User: Which surface of the target does this antibody Fv cover? The target is inosine/xanthosine triphosphatase from Lacihabitans soyangensis.

Target: MMKRVIVASKNPVKVKATQIGFESMFDQQKFVFEGVEVGSGVSDQPMGDEETFNGAYNRAVKAREQFSNADFWVGIEGGNIAHNPTEMEAMAWIVVLNQTKMGKARTAGFFLPKKCLVLK

Starting design: VH: EVKLVESGEGLVKPGGSLKLSCAASGFTIDDKQMSWVRQTPEKRLDWVAYIMAFTDTKYYADTVKGRFTISRDNARNTLYLQMSSLKSEDTAMYYCTRVVFAQGTEIFDVWGTGTTVTVSS VL: DIVMTQSQKFMSTSVGDRVSVTCKASQNIGNNLAWYQQKSGQSPKVVIYSASNRASGVPDRFTGSGSGTDFTLTISNVQSEDLAEYFCHQDRNLPATFGGGTKLEIK

This is the structural model for those sequences.
């Protein structure tokens, strides 16, 4: 059976990343990937780990509600974490839903240069 | 203009080998799922193989598994089908196709003109 | 394997009529069905995908219907250029499979 994966973004980079991840983990299974437009329910640039996760989660859930004829729904949300006034970390959350279960992963972060924080 | 053109037609005896090529123009194949589909003399259409974008993960119909290999050369923008251990039932017009995913369905949205493979003793 | 059955090999019709081409899947495929048109001497081209969506450039006299196991391609107000063979195709399971085809003749 070909498995259907809905990516809750039309961004080709996110769709490609999802494909690479799924095919690496399940090399004997054919998947079909479709990017769709859904809203995150958070700000355009989420601040904090929880807001970023909620954005990814909300995208996956909305995709499952709107495109129910699939096997997996994937949400990806980038965000920032302010650790103190001079340190900001950029990262992303990835949420994968099937009908009953959720998987989640957070990318490694990188710290924004100090001059980018001053210029904002 | 988006275009696919196959080549490598041949008459081959059973057990023989043949390599088909498919030149793409108007788009790059490296970010596309590509496929081979064949049409028998009786006009029956049979899916043969898929190659996935980026990863080059390959899928084959059971009737050709172990005998045919799909591959591509992104630098030449060319798809290949290496056929070996050919049988009379492999006689067909071979089409190169581009695959897109639309509203939950994979479709063959671009087809080449076809190239003929004949396997007879 | 999912067997796709087009029970009519040939159908005859007249310009202006309505014709329906049927396709039956051996198991439930939801709406994972496409219709392909092939004119003599040409490669196939998709006309309907996801059971009911028209492909770009396809006239609205072509409609697809059905889900699950029973599917229909309907051509209303048939035109002479609709002379072709029509194939259904499922992509629910590997191997992806085609129906045997229905050749439409315009008299």
């Amino acid at each position: 059976m070909m498995k259907r994966v809905i990516v809750a973004s039309k961004n080709p980079v996110k769709v490609k990343a999802t494909q690479i991840g799924f095919e690496s983990m399940f090399d004997q299974q054919k998947f079909v990937f479709e990017g769709v437009e859904v809203g995150s329910g958070v700000s355009d640039q989420p601040m904090g780990d929880e807001e970023t996760f909620n954005g990814a989660y909300n995208r996956a859930v909305k995709a499952r509600e709107q495109f129910s004829n699939a096997d997996f729904w994937v949400g990806i949300e980038g965000g920032n974490i302010a650790h103190n006034p001079t340190e900001m970390e950029a990262m992303a959350w990835i949420v994968v839903l099937n009908q009953t279960k959720m998987g989640k992963a957070r990318t490694a972060g990188f710290f924004l240069p100090k001059k980018c924080l001053v210029l904002k | 203009e988006v275009k696919l053109v196959e080549s490598g037609e041949g008459l081959v005896k059973p057990g023989g080998s043949l390599k088909l090529s498919c030149a793409a123009s108007g788009f790059t194949i490296d970010d596309k799922q590509m496929s081979w589909v064949r049409q028998t003399p009786e006009k029956r259409l049979d899916w043969v193989a898929y190659i996935m974008a980026f990863t080059d993960t390959k899928y084959y119909a059971d009737t050709v598994k172990g005998r045919f290999t799909i591959s591509r050369d992104n630098a030449r923008n060319t798809l290949y089908l290496q056929m070996s251990s050919l049988k009379s039932e492999d006689t067909a017009m071979y089409y190169c196709t581009r695959v897109v995913f639309a509203q939950g369905t994979e479709i063959f949205d671009v087809w080449g003109t076809g190239t003929t493979v004949t396997v007879s003793s | 394997d999912i067997v796709m059955t087009q029970s009519q090999k040939f159908m005859s019709t007249s310009v202006g009529d309505r014709v329906s081409v049927t396709c039956k899947a051996s198991q439930n495929i939801g709406n994972n069905l496409a219709w392909y048109q092939q004119k003599s001497g040409q490669s196939p081209k998709v006309v309907i995908y996801s059971a009911s969506n028209r492909a770009s450039g396809v006239p609205d006299r072509f409609t697809g219907s059905g889900s699950g196991t029973d599917f229909t391609l309907t051509i209303s107000n048939v035109q002479s250029e609709d002379l072709a063979e029509y194939f259904c195709h499922q992509d629910r399971n590997l191997p992806a499979t085609f129906g045997g085809g229905t050749k439409l003749e315009i008299k």

Expert: It covers two neighboring strands bearing Arg4 and Lys30 through Glu34, a helix face from Lys16 to Glu23, and loop residues including Met2, Gln29 and Asn69. Binder residues are marked HC (heavy chain) or LC (light chain), and unmarked residues are the target's. Numbering is sequential along each chain, not an antibody scheme. All structures and outcomes here are computed by comparing predicted interfaces, and none is measured.

User: The first candidate combines HC F54E, HC Q103R and LC L94N. HC Phe54 rests against Lys16, HC Gln103 grazes Glu34, and LC Leu94 lies against Met2 and Lys30. What happens?

Expert: Predicted binding is weaker, and the starting design remains the incumbent, the best so far. The model cannot place this variant reliably, so its contacts are unknown. Losing two hydrophobic side chains may outweigh any new charge pairing, but no single mutation can be blamed.

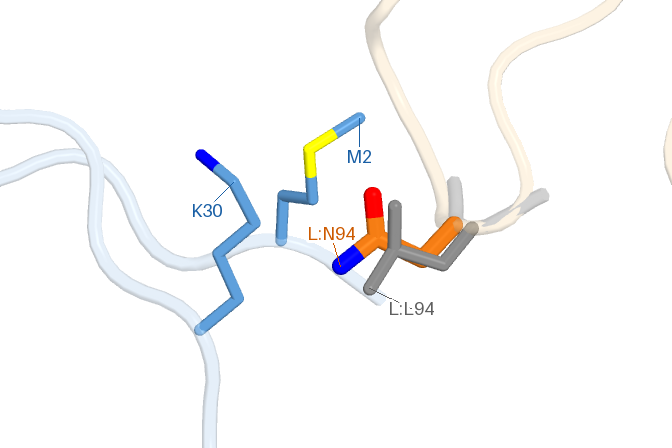
LC L94N, overlaid on the earlier pose near Met2 and Lys30, with the old side chain gray, the new one orange and target residues blue. Dashes in these pictures mark polar contacts in a single prediction; the discussion ignores those that don't recur across predictions.

User: What about HC Y59I, LC N93G and LC L94M? HC Tyr59 hydrogen-bonds to the Gln29 backbone and leans on Gln29 and Lys30. LC Asn93 brushes Met1 and Met2, beside LC Leu94.

Expert: The combination is expected to reduce affinity and is dropped. Again no dependable pose emerges. Isoleucine cannot supply tyrosine's hydrogen bond, and glycine may loosen LC CDR3, though their effects cannot be separated from the methionine's.

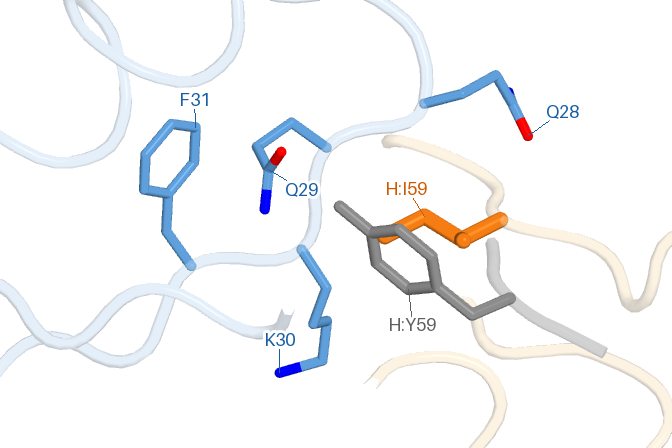
HC Y59I beside target residues Gln28 through Phe31.

User: And LC N93S alone, at that light contact with Met1 and Met2?

Expert: Predicted affinity is essentially unchanged, so the incumbent stays. Serine skims the same two methionines, suggesting that either small polar side chain serves here.

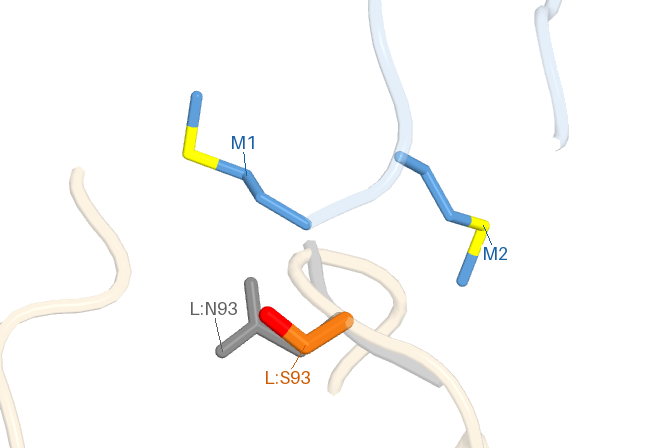
LC N93S near Met1 and Met2.

User: How does LC L94T fare by itself, replacing the leucine against Met2 and Lys30?

Expert: Predicted affinity falls, and leucine stays. The pose is uncertain, but this candidate isolates the position. Leucine's size and shape probably suit the nonpolar surface formed by the methionine and the lysine's carbon chain.

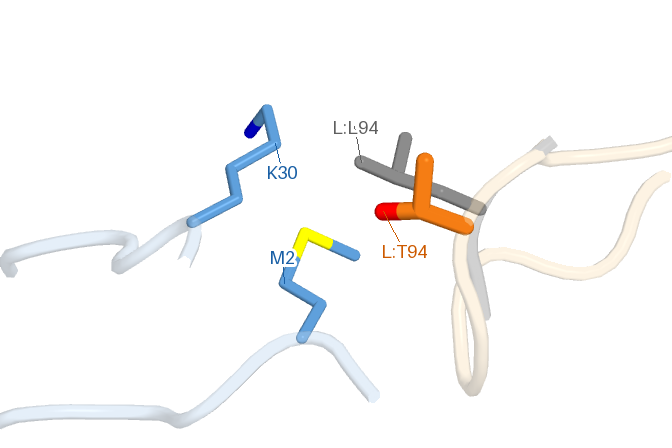
LC L94T with Met2 and Lys30.

User: HC Gln33, in CDR1, only just reaches Lys30. What does HC Q33E do?

Expert: It is expected to enhance affinity, and this candidate becomes the incumbent. Glutamate forms a salt bridge with Lys30. Since the side chain hardly changes shape, the added negative charge is the likely cause.

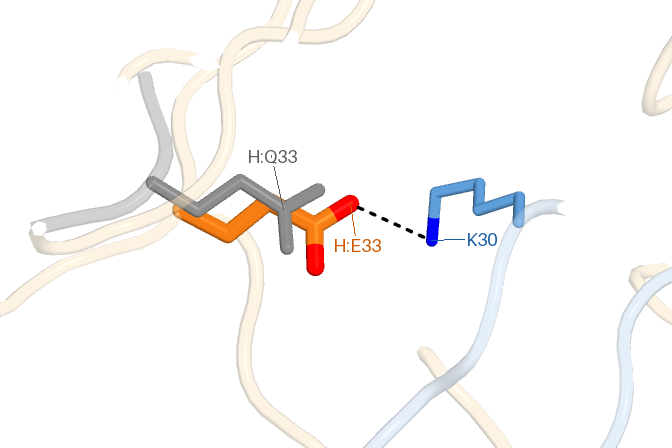
HC Q33E next to Lys30.

User: Next come HC T57S, HC G104L and LC N32Y. HC Thr57 hydrogen-bonds to Glu23, the HC Gly104 backbone bonds to Arg4, and LC Asn32 sits at the edge of Arg4 and Asn69.

Expert: Predicted binding is stronger, and all three carry forward. HC Ser57 keeps the Glu23 bond. HC Leu104 makes backbone hydrogen bonds to Arg4 and Glu34 and nestles among Arg4, Ile6, Glu34 and Ala70. LC Tyr32 lies against Arg4 and bonds to the Asn69 backbone.

Nearby, HC Phe101 loses contact with Arg4 and Glu34, while LC Arg92 gains a backbone bond to Arg4 but brings its positive charge close. The larger side chains plausibly fill empty space, though the credit belongs to the group.

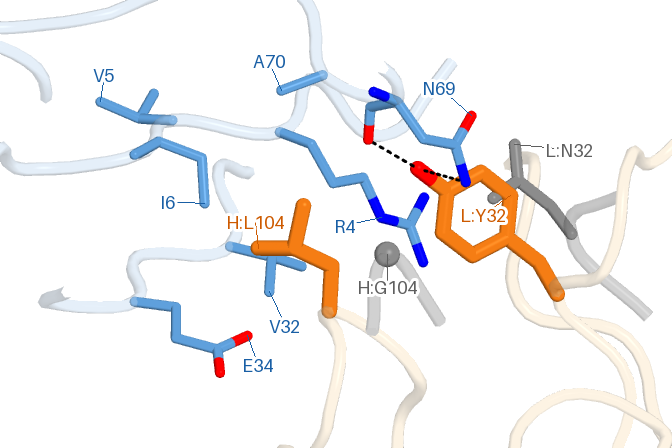
HC G104L and LC N32Y around Arg4, Ile6, Glu34, Asn69 and Ala70.

User: Suppose HC L104R and LC Y32N replace that leucine over Ile6 and Ala70 and that tyrosine against Arg4?

Expert: Together they are expected to reduce affinity, so neither is kept. HC Arg104 retains the backbone bond to Arg4 and forms a salt bridge with Glu34, but leucine's packing disappears. LC Asn32 hardly reaches Arg4, and LC Arg92 loses its bond there. Apparently the salt bridge and renewed HC Phe101 packing cannot repay those losses.

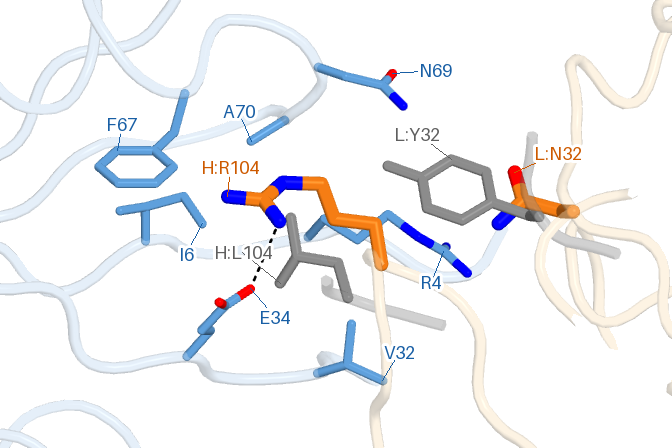
HC L104R and LC Y32N near Arg4, Ile6, Glu34 and Asn69.

User: What of LC Y32S alone, where tyrosine touches both Arg4 and the Asn69 backbone?

Expert: Predicted binding is weaker, and tyrosine stays. Serine hydrogen-bonds to Arg4 but gives up the ring contact and the Asn69 bond. Tyrosine's broad face and reach seem to matter more than a short polar contact.

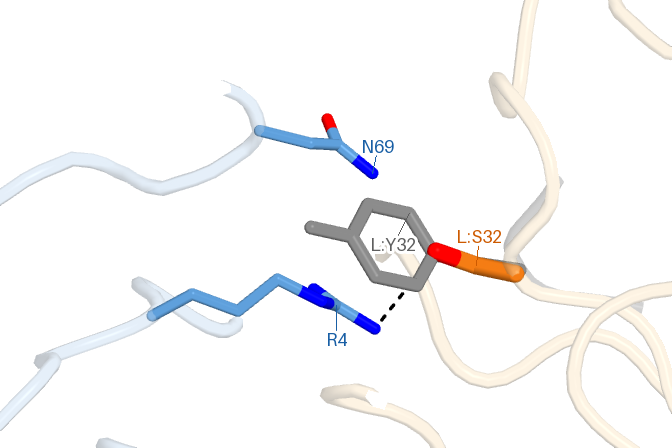
LC Y32S with Arg4 and Asn69.

User: Now take HC F54Y with HC E106Q. HC Phe54 rests on Lys16. HC Glu106, paired with Lys30 at the start, only grazes Met2 in the incumbent.

Expert: Predicted affinity rises, making this the incumbent. HC Tyr54 still rests on Lys16, HC Gln106 has no consistent target contact, and HC Leu104 loses its packing against Glu34. These contacts do not explain the gain.

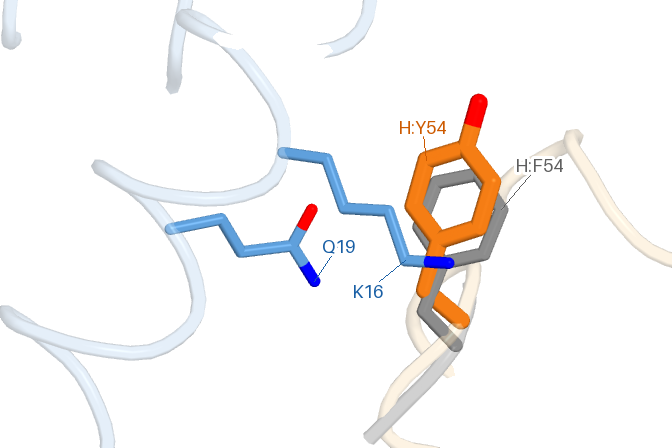
HC F54Y beside Lys16 and Gln19.

User: HC Met52 now only brushes Gln19, Glu23, Lys30 and Phe31. What follows from HC M52S?

Expert: Predicted binding is about the same, and methionine stays. Serine bonds to Glu23, HC Tyr54 gains contact with Gln19 and Ile20, and HC Leu104 regains Glu34. However, HC Ser57 loses its Glu23 bond, HC Thr55 its Glu23 packing, and LC Asn31 its Asn69 bond. The changes seem to cancel.

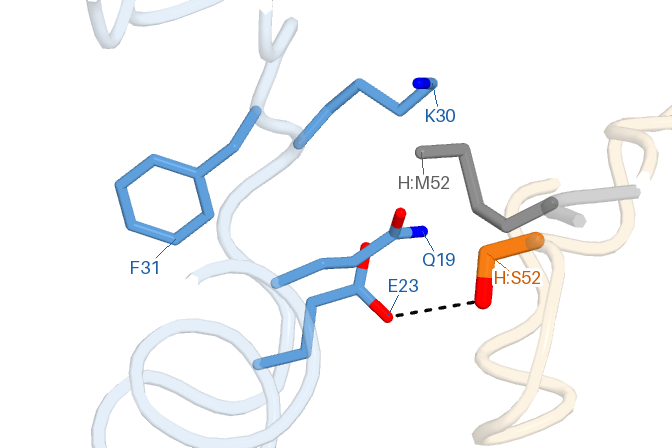
HC M52S among Gln19, Glu23, Lys30 and Phe31.

User: And HC A53R, where alanine's backbone hydrogen-bonds to Gln19?

Expert: Predicted affinity holds level, so the mutation is not adopted. The backbone bond persists, and HC Tyr54 and HC Thr55 settle against Gln19. Arginine's side chain adds no contact, which may explain the indifference.

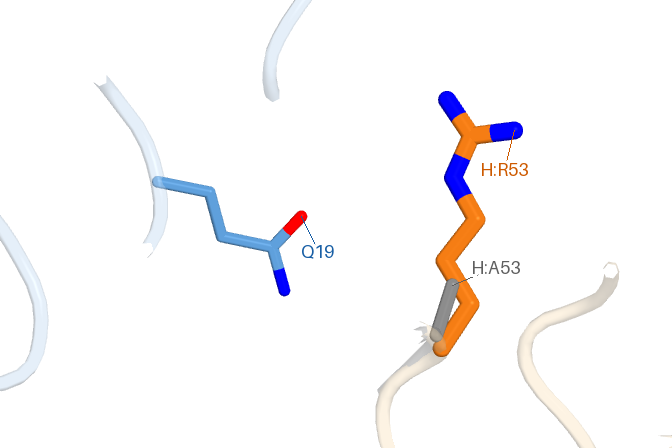
HC A53R next to Gln19.

User: HC Phe101, in CDR3, lies against Val32. How does HC F101Y compare?

Expert: This mutation is expected to enhance affinity and joins the incumbent. Tyrosine keeps the Val32 contact and adds a hydrogen bond to Lys30, while HC Leu104 meets Glu34 again. The hydroxyl probably helps by adding a polar partner without sacrificing packing.

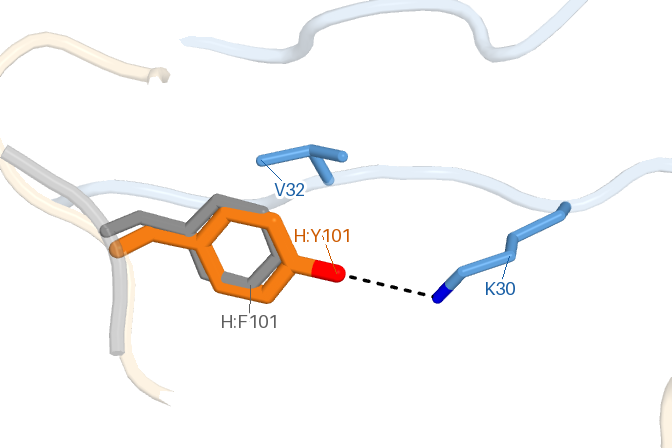
HC F101Y with Lys30 and Val32.

User: Consider HC Y101V, LC G30N and LC R92Y. HC Tyr101 holds Val32 and Lys30, and LC Gly30 has no regular contact. LC Arg92 touches Met1 and makes backbone bonds to Met2 and Arg4, with its charge near Arg4.

Expert: Predicted binding is stronger, and all three enter the incumbent. HC Val101 sits against Val32 and Glu34, where HC Leu104 loses its packing. HC Gln106 takes over the Lys30 bond and also touches Val32. LC Asn30 skims Asn69, LC Tyr92 keeps the backbone bond to Arg4, and LC Asn93 now bonds to the Met2 backbone. Relief of repulsion beside Arg4 may contribute, but no mutation is isolated.

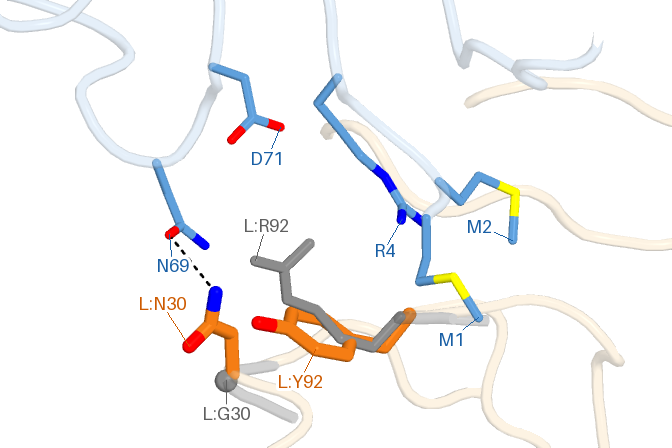
LC R92Y and LC G30N near Met1, Met2, Arg4 and Asn69.

User: What about HC Y54S, LC D91S and LC L94F? HC Tyr54 rests on Lys16, LC Asp91 has a salt bridge and a backbone bond with Arg4, and LC Leu94 contacts Met2 and Lys30.

Expert: Predicted affinity falls sharply, and the incumbent stands. No trustworthy pose results. Removing a ring and a salt bridge while enlarging the leucine could disturb three anchors at once, with their shares unknown.

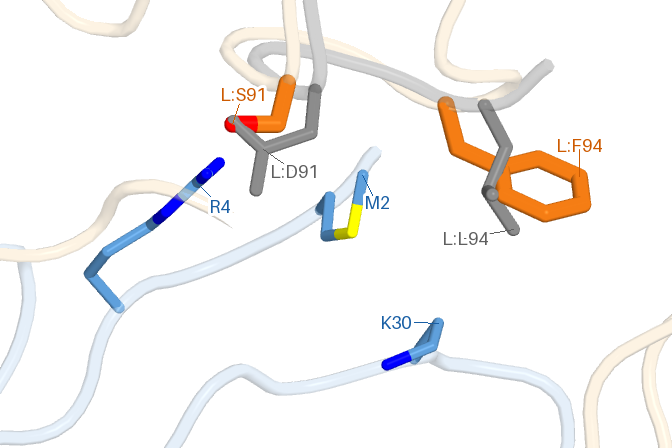
LC L94F and LC D91S, overlaid on the earlier pose near Met2, Arg4 and Lys30.

User: Which design is best overall, and what does this target want?

Expert: The best is the incumbent carrying HC Q33E, F54Y, T57S, F101V, G104L and E106Q with LC G30N, N32Y and R92Y. Its predicted binding is far stronger than the starting design's, and its interface is modelled with confidence.

Final design: VH: EVKLVESGEGLVKPGGSLKLSCAASGFTIDDKEMSWVRQTPEKRLDWVAYIMAYTDSKYYADTVKGRFTISRDNARNTLYLQMSSLKSEDTAMYYCTRVVVAQLTQIFDVWGTGTTVTVSS VL: DIVMTQSQKFMSTSVGDRVSVTCKASQNINNYLAWYQQKSGQSPKVVIYSASNRASGVPDRFTGSGSGTDFTLTISNVQSEDLAEYFCHQDYNLPATFGGGTKLEIK

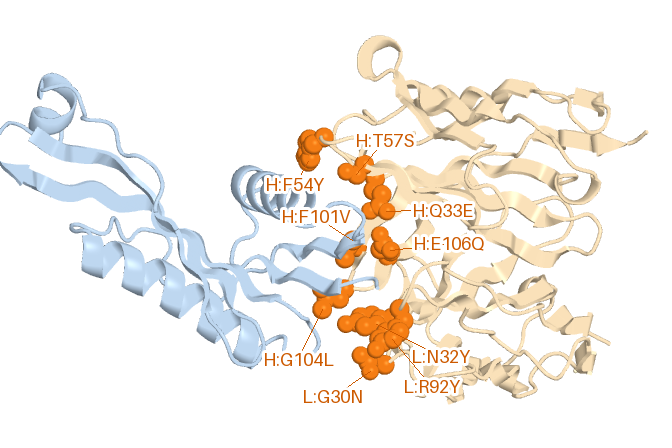
The whole final complex, with the target pale blue, the binder pale orange and side chains that differ from the start as orange spheres.

The predictions favor acidic partners for the two central positive charges: HC Glu33 for Lys30 and LC Asp91 for Arg4. They also favor packing around those pairs, with LC Leu94 against Met2 and Lys30, HC Tyr50 and HC Tyr59 against Lys30, and LC Tyr32 spanning Arg4 and Asn69. Single mutations support the choices at HC 33, LC 32 and LC 94, while the rest are inferred from contacts or grouped changes.

Along the strands, the favored design puts a hydrophobic HC Leu104 over Ile6 and Ala70, valine at HC 101 against Val32, and a polar HC Gln106 at Lys30. On the helix, it has an aromatic ring at HC 54 for Lys16 and small hydroxyl side chains at HC 55 and 57 for Glu23. HC 52, HC 53 and LC 93 each tolerate the one substitution tried alone.

The predictions argue against shrinking LC Tyr32, replacing LC Leu94 or trading broad packing for a lone polar contact, and more tentatively against placing positive charge beside Arg4.